User: Which surface does this nanobody cover on its target, the DNA endonuclease I-HmuI-like NUMOD-like domain-containing protein from Lactococcus?

Target, possibly one domain of the protein: MAWSKESREKQSNRFLNPFKVIDYRGEVIAVYKNSVQAEKDGFQSNAIRQVLNGRAKSHKGFTFERISVDEYLEYIGEE

Starting nanobody: EVQLVESGGGVVQPGGSLRLSCVASRISFDSSAIAWYRQTPGNQRDWLATIAASGSITYADSVKGRFTVSRDNAKNTVYLQMNSLRPEDTALYYCRDIIGGYWGQGTLVTVSS

The predicted pose of the binder on its target:
Amino acid sequence: MAWSKESREKQSNRFLNPFKVIDYRGEVIAVYKNSVQAEKDGFQSNAIRQVLNGRAKSHKGFTFERISVDEYLEYIGEE
Amino acid sequence: EVQLVESGGGVVQPGGSLRLSCVASRISFDSSAIAWYRQTPGNQRDWLATIAASGSITYADSVKGRFTVSRDNAKNTVYLQMNSLRPEDTALYYCRDIIGGYWGQGTLVTVSS
């Protein structure tokens, strides 16, 4: 049975663990809803986590900063 | 080697529209995130938007609602549709391959009354 639209949106929000991608100049250049989304663009989830936890300085020349779900929704223009 | 070529810049009146193109070559375009930036003289490049390989898009607050990004993987092209243009949108516009770190040469947009 296919998932309803509301059920899919609810499930998608349950996987929100969003973060900013920050380049070497300190600019925010992307926002991802989770590390799985970032992997599709060539980032590595474990490496992102290591930077977020302070165990690594950078990944592929980028740093990362966790943001609240509300802040993420403002970036993408949704609630 | 990866190459990115922007085009579509020009002179437009306030309130007008332009569509910029970024053509990428020699990359796995369907697995590349492409971002748009702009730069005014004496300033650093400002990020505008990123389109993920998945098609998901993130916009800077300054352009949200006025600019839209799209991609056509068959043509290895990302577009920036700019609407309701203002004089402060006057800048050199660049696209960038985020993971590879490659930049295009830029295309100039002038919004003049």

Expert: It covers a strand around the target's Ile29 and Val31, a neighbouring helix carrying Gln37 and Asp41, loop residues including Phe43 and Lys60, and the helix bearing Tyr75. The nanobody reaches them with its framework and its three binding loops, CDR1, CDR2 and CDR3. Numbering is sequential along each chain, with no antibody scheme. All structures and binding outcomes here are computed, with no measurements behind them.

User: What does the nanobody substitution serine 56 to leucine, in CDR2, do?

Expert: Computed binding stays about the same. Ser56 hydrogen-bonds to the target's Gln37, which leucine's side chain cannot do. The candidate has no reliable pose to show whether anything compensates, and the starting design stays.

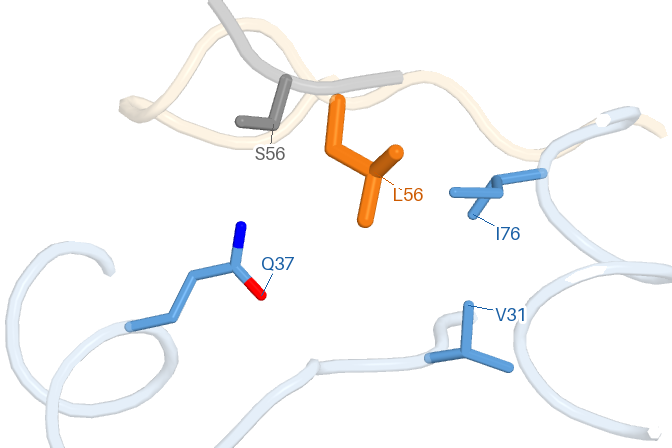
Serine 56 to leucine near Val31, Gln37 and Ile76, with the old side chain gray, the new one orange and target residues blue. Each close-up shows one of several predicted models, with close polar atoms joined by dashes; the text goes by what most predictions agree on, which may be fewer bonds.

User: What about threonine 50 to glycine with isoleucine 57 to phenylalanine, both in CDR2?

Expert: The pair is predicted to impair binding. Thr50 hydrogen-bonds to the backbone of the target's Ile29 and rests against Ala30, while Ile57 only grazes Ile76. Losing that bond could be the cost, but the new pose is uncertain and neither substitution is isolated.

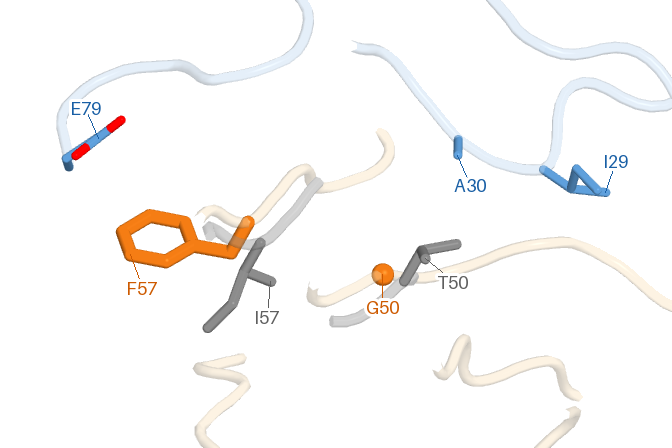
Threonine 50 to glycine and isoleucine 57 to phenylalanine, with the target's Ile29, Ala30 and Glu79.

User: And isoleucine 98 to glycine, in CDR3?

Expert: Computed binding goes down. Ile98 lies against the target's Ile29 and Phe62. The model cannot place this candidate with confidence, but removing the side chain probably gives up hydrophobic packing and loosens the loop.

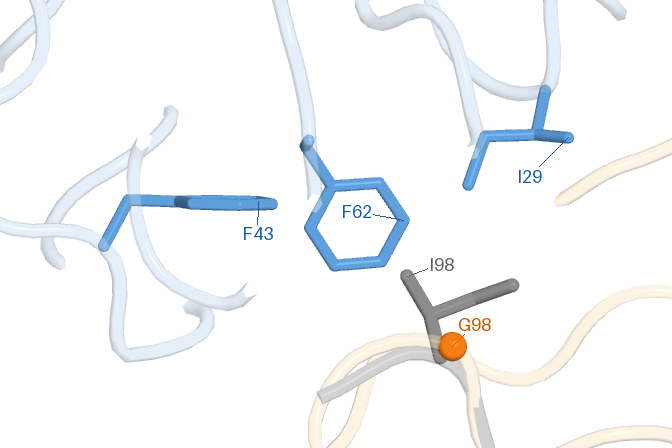
Isoleucine 98 to glycine, laid onto the earlier design's pose, with the target's Ile29, Phe43 and Phe62.

User: How does serine 54 to histidine fare in CDR2?

Expert: Predicted binding is essentially unchanged. Ser54 only brushes the target's Asp41, so there may be little to lose, though the histidine's contacts are unresolved. The starting design remains the reference.

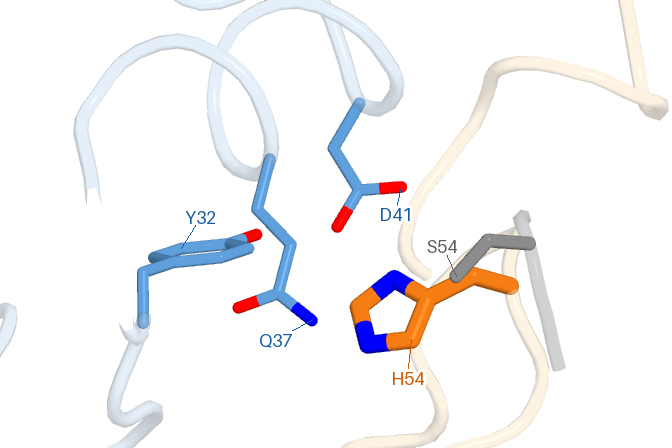
Serine 54 to histidine, with the target's Tyr32, Gln37 and Asp41.

User: What about serine 56 to threonine with isoleucine 57 to lysine?

Expert: This candidate is more likely to bind, by the model, and becomes the best design so far. Thr56 gives up the bond to the target's Gln37 and lightly touches it, Val31, Ile76 and Glu79. Lys57 gains a backbone hydrogen bond to Glu79. Elsewhere, the nanobody's Thr58 loses its bond to the Val31 backbone, and Ile98 leaves Phe62. The new bond may help, but these mixed changes do not fully explain the gain.

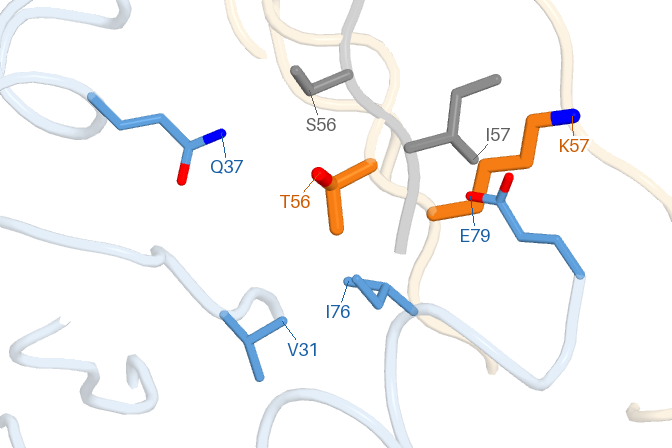
Serine 56 to threonine and isoleucine 57 to lysine, with the target's Val31, Gln37, Ile76 and Glu79.

User: Building on that, what do serine 31 to aspartate and serine 32 to aspartate do in CDR1?

Expert: Computed binding drops sharply. Both serines skim the target's Asp41, and Ser31 also skims Lys40. No dependable pose emerges, but two more negative charges beside Asp41 would plausibly be repelled.

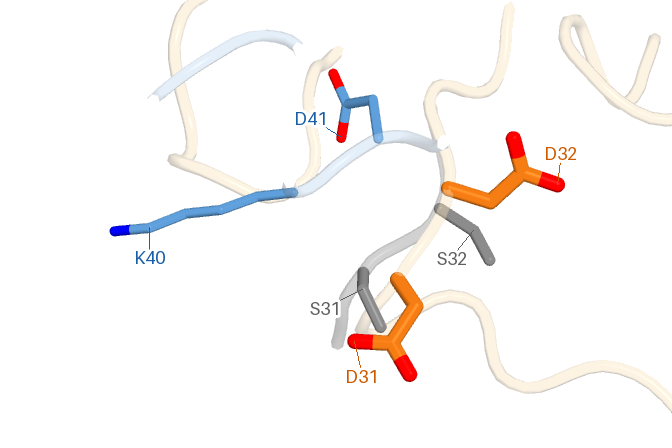
Serine 31 to aspartate and serine 32 to aspartate, with the target's Lys40 and Asp41.

User: And alanine 33 to histidine, in CDR1, with threonine 56 to lysine?

Expert: They are predicted to impair binding severely. Ala33 sits against the target's Asp41, where a ring may not fit, and lysine brings charge to Thr56's partly hydrophobic surroundings. With the pose uncertain, either could be responsible.

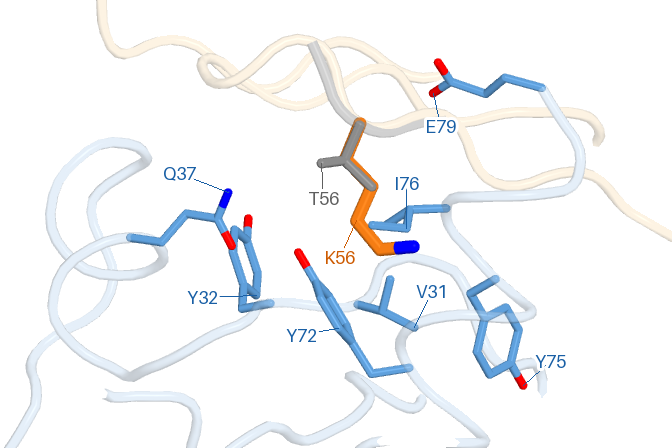
Threonine 56 to lysine, laid onto the earlier design's pose, with target residues including Val31, Gln37, Tyr75 and Ile76.

User: What does glycine 55 to serine do in CDR2?

Expert: It makes little difference to computed binding and is not kept. Gly55 has only a glancing contact with the target's Glu79, and serine finds no consistent partner, so this position seems peripheral.

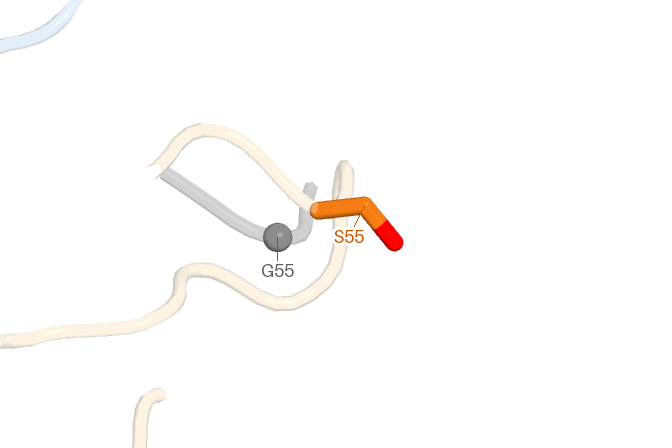
Glycine 55 to serine, with no target residue close enough to be drawn.

User: How about alanine 52 to arginine with glycine 55 to alanine, both in CDR2?

Expert: The candidate is less likely to bind, by the model. Ala52 lies just within reach of the target's Tyr32 and Asp41, and Gly55 of Glu79. Since position 55 tolerates serine, arginine's bulk is the likelier problem, though there is no trustworthy pose to confirm it.

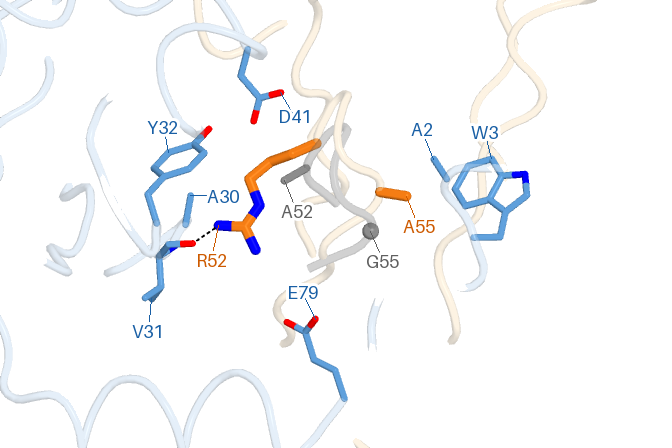
Alanine 52 to arginine and glycine 55 to alanine, with target residues including Tyr32, Asp41 and Glu79.

User: What does threonine 56 to lysine do alone?

Expert: Computed binding goes down. Threonine's light contacts include the target's Val31 and Ile76, which may suit a charged group poorly, although lysine's placement is unclear. The loss is smaller than with His33 present, suggesting that the histidine adds harm of its own.

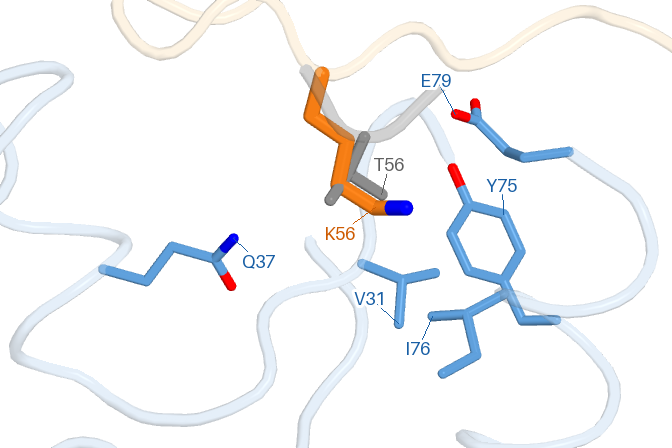
Threonine 56 to lysine, with the target's Val31, Gln37, Tyr75, Ile76 and Glu79.

User: And serine 32 to threonine?

Expert: Predicted binding holds level, so serine stays. Both residues just brush the target's Asp41, and the extra methyl group finds no new partner.

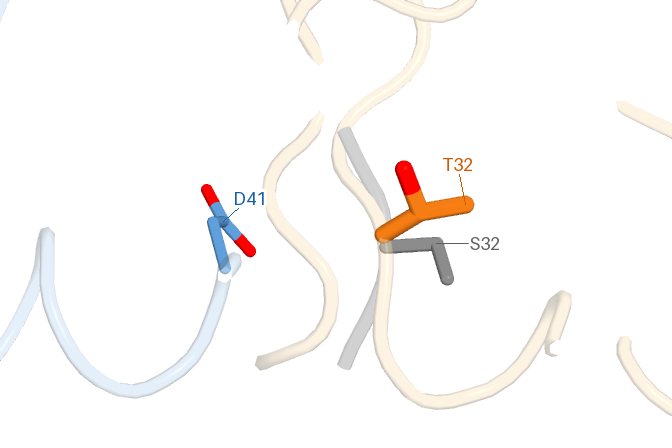
Serine 32 to threonine, with the target's Asp41.

User: What about alanine 52 to threonine?

Expert: It is predicted to improve binding and is carried forward. Alanine only grazes the target's Tyr32 and Asp41, whereas threonine settles against Tyr32. A modest increase in size appears to fill space that may be too tight for arginine.

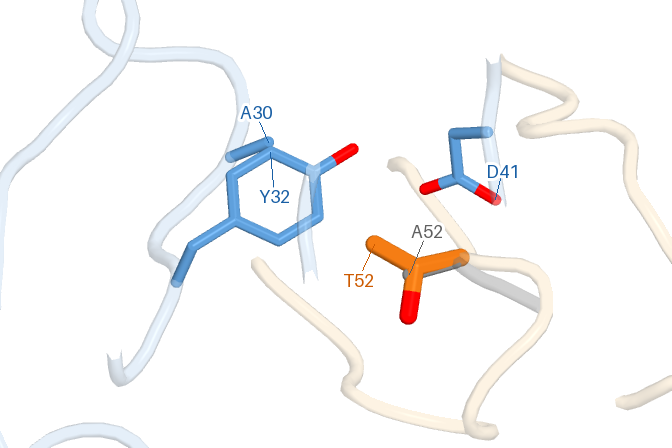
Alanine 52 to threonine, with the target's Ala30, Tyr32 and Asp41.

User: How do serine 32 to glutamate and, in CDR2, tyrosine 59 to aspartate fare?

Expert: Computed binding falls. Glu32 keeps serine's faint contact with the target's Asp41, while Asp59 loses tyrosine's faint contact with Glu79. Both add negative charge near acidic target residues, so repulsion is plausible, but their effects cannot be separated.

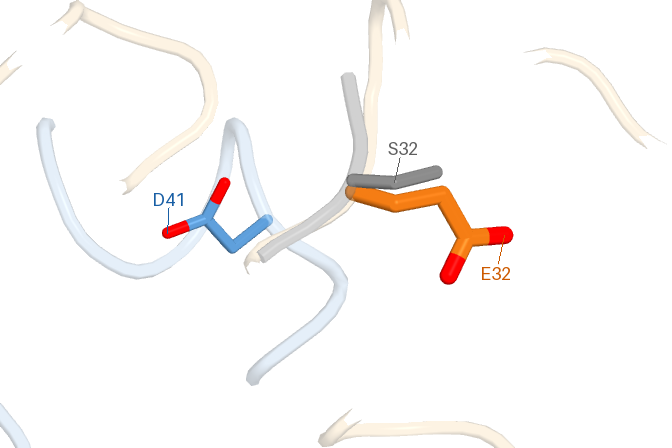
Serine 32 to glutamate, with the target's Asp41.

User: What does threonine 58 to valine do in CDR2?

Expert: Computed binding goes up, making this the best design so far. Thr58 now rests against the target's Ile29, while valine reaches Ile29, Val31 and Tyr75. The two side chains have similar shapes, and with threonine's bond to the strand already gone, a methyl probably suits this hydrophobic patch better than a hydroxyl.

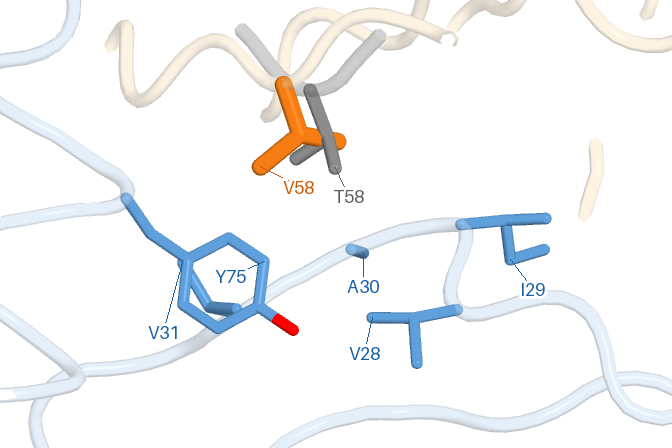
Threonine 58 to valine, with target residues including Ile29, Val31 and Tyr75.

User: And alanine 53 to serine, in CDR2?

Expert: The candidate is more likely to bind, by the model, and Ser53 is kept. It retains the backbone hydrogen bond to the target's Asp41, adds another through its hydroxyl, and meets Lys40. The nanobody's Val58 also gains contact with Ala30, while Ser54 loses packing against Gln37. The second bond to Asp41 is the likeliest benefit.

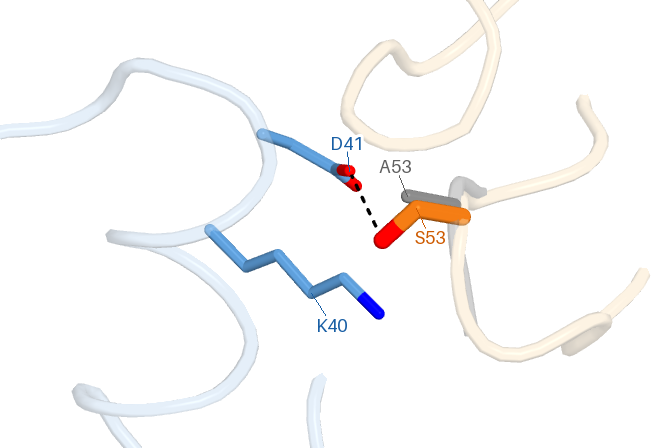
Alanine 53 to serine, with the target's Lys40 and Asp41.

User: What about threonine 50 to alanine with serine 54 to valine?

Expert: Computed binding goes down steeply. Two hydrogen bonds vanish, from Thr50 to the target's Ile29 backbone and from Ser54 to Gln37. Ala50 hardly reaches Ile29, and Val54 simply leans on Gln37. New packing of the nanobody's Trp47 against Glu27 and Val28, and of Ile98 against Phe62, does not compensate. Both candidates lacking Thr50 lose ground, which points to its hydroxyl, although each carries a second substitution.

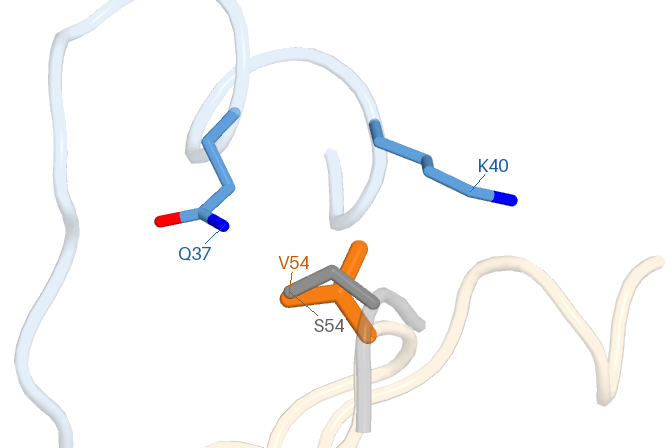
Serine 54 to valine, with the target's Gln37 and Lys40.

User: How do serine 32 to lysine and threonine 56 to methionine fare?

Expert: Together they are predicted to improve binding, and both are carried forward. Thr56 by now lies against the target's Ile76, and methionine extends across Val31, Tyr75 and Ile76. The nanobody's Ile98 also gains contact with Phe43. Lys32, like serine, only skims Asp41, though its charge may help. Methionine's flexible, uncharged chain could fit where lysine is unwelcome and where leucine, in the starting design, brings no gain. Neither substitution can take sole credit.

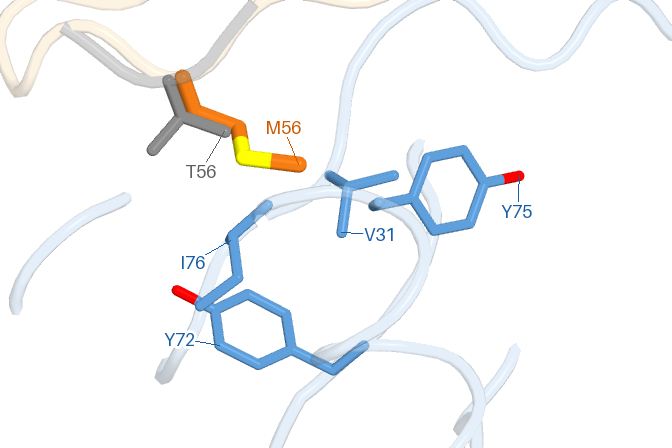
Threonine 56 to methionine, with the target's Val31, Tyr72, Tyr75 and Ile76.

User: And serine 53 to aspartate with isoleucine 99 to serine, in CDR3?

Expert: This candidate is much less likely to bind, by the model. Asp53 keeps the backbone bond to the target's Asp41 but replaces the hydroxyl's bond with a nearby like charge. Ile99 nestles against Gly42, Phe43 and Lys60. Serine still meets the first two and hydrogen-bonds to Asp41 and Lys60 through backbone atoms, but offers less hydrophobic surface. The nanobody's Val58 also leaves Val31. Repulsion and reduced packing may both contribute.

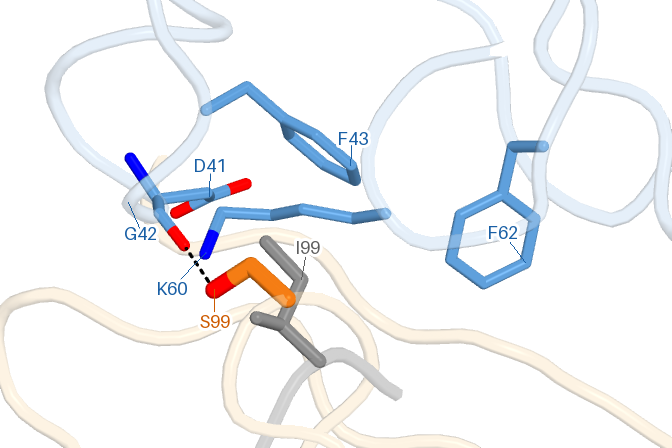
Isoleucine 99 to serine, with the target's Asp41, Gly42, Phe43, Lys60 and Phe62.

User: What does serine 53 to alanine do?

Expert: It is predicted to impair binding greatly, so serine stays. The backbone bond to the target's Asp41 survives, but the side-chain bond is lost. This single substitution is strong evidence that the hydroxyl matters in the model.

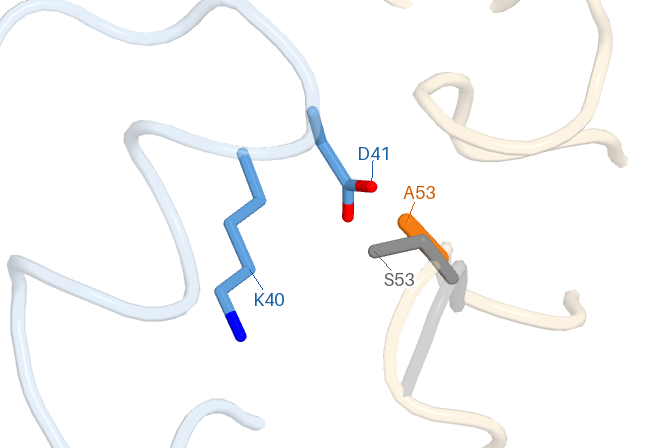
Serine 53 to alanine, with the target's Lys40 and Asp41.

User: Which design comes out best overall?

Expert: The one combining Lys32, Thr52, Ser53, Met56, Lys57 and Val58. Its computed binding is far better than the starting design's, and its interface is modelled with confidence.

Final nanobody: EVQLVESGGGVVQPGGSLRLSCVASRISFDSKAIAWYRQTPGNQRDWLATITSSGMKVYADSVKGRFTVSRDNAKNTVYLQMNSLRPEDTALYYCRDIIGGYWGQGTLVTVSS

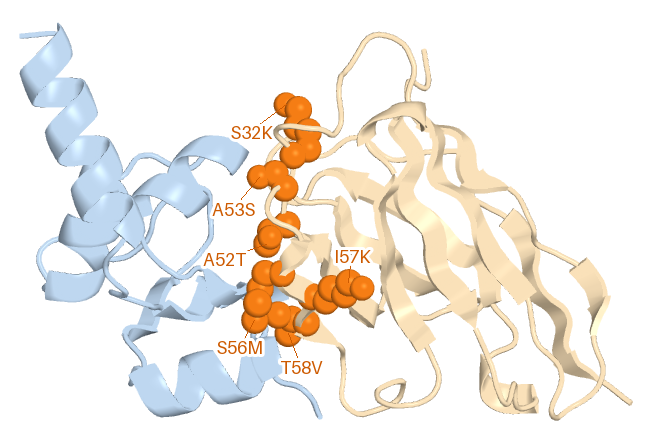
The final complex, with the target pale blue, the nanobody pale orange and side chains that differ from the start as orange spheres.

User: What does this target want from a binder?

Expert: The predictions favor small hydroxyl-bearing residues in CDR2: Ser53 bonding to the target's Asp41, Thr50 bonding to the Ile29 backbone, and Thr52 fitting against Tyr32. They also favor hydrophobic side chains, with Met56 and Val58 covering the patch of Ala30, Val31, Tyr75 and Ile76, Ile98 against Ile29 and Phe43, and Ile99 against Gly42, Phe43 and Lys60.

In the final model, the nanobody's framework adds Trp47 against the target's Ile29, a backbone bond from Arg45 to Arg25, and salt bridges from Asp46 to Arg25 and Lys64 to Glu78, though no substitution tests these.

The predictions disfavor lysine at nanobody position 56, glycine at 98 and losing the hydroxyl at 53. On evidence from paired substitutions, they also argue against acidic residues near the target's Asp41, bulky side chains at nanobody positions 33 and 52, and removing the hydroxyl of Thr50.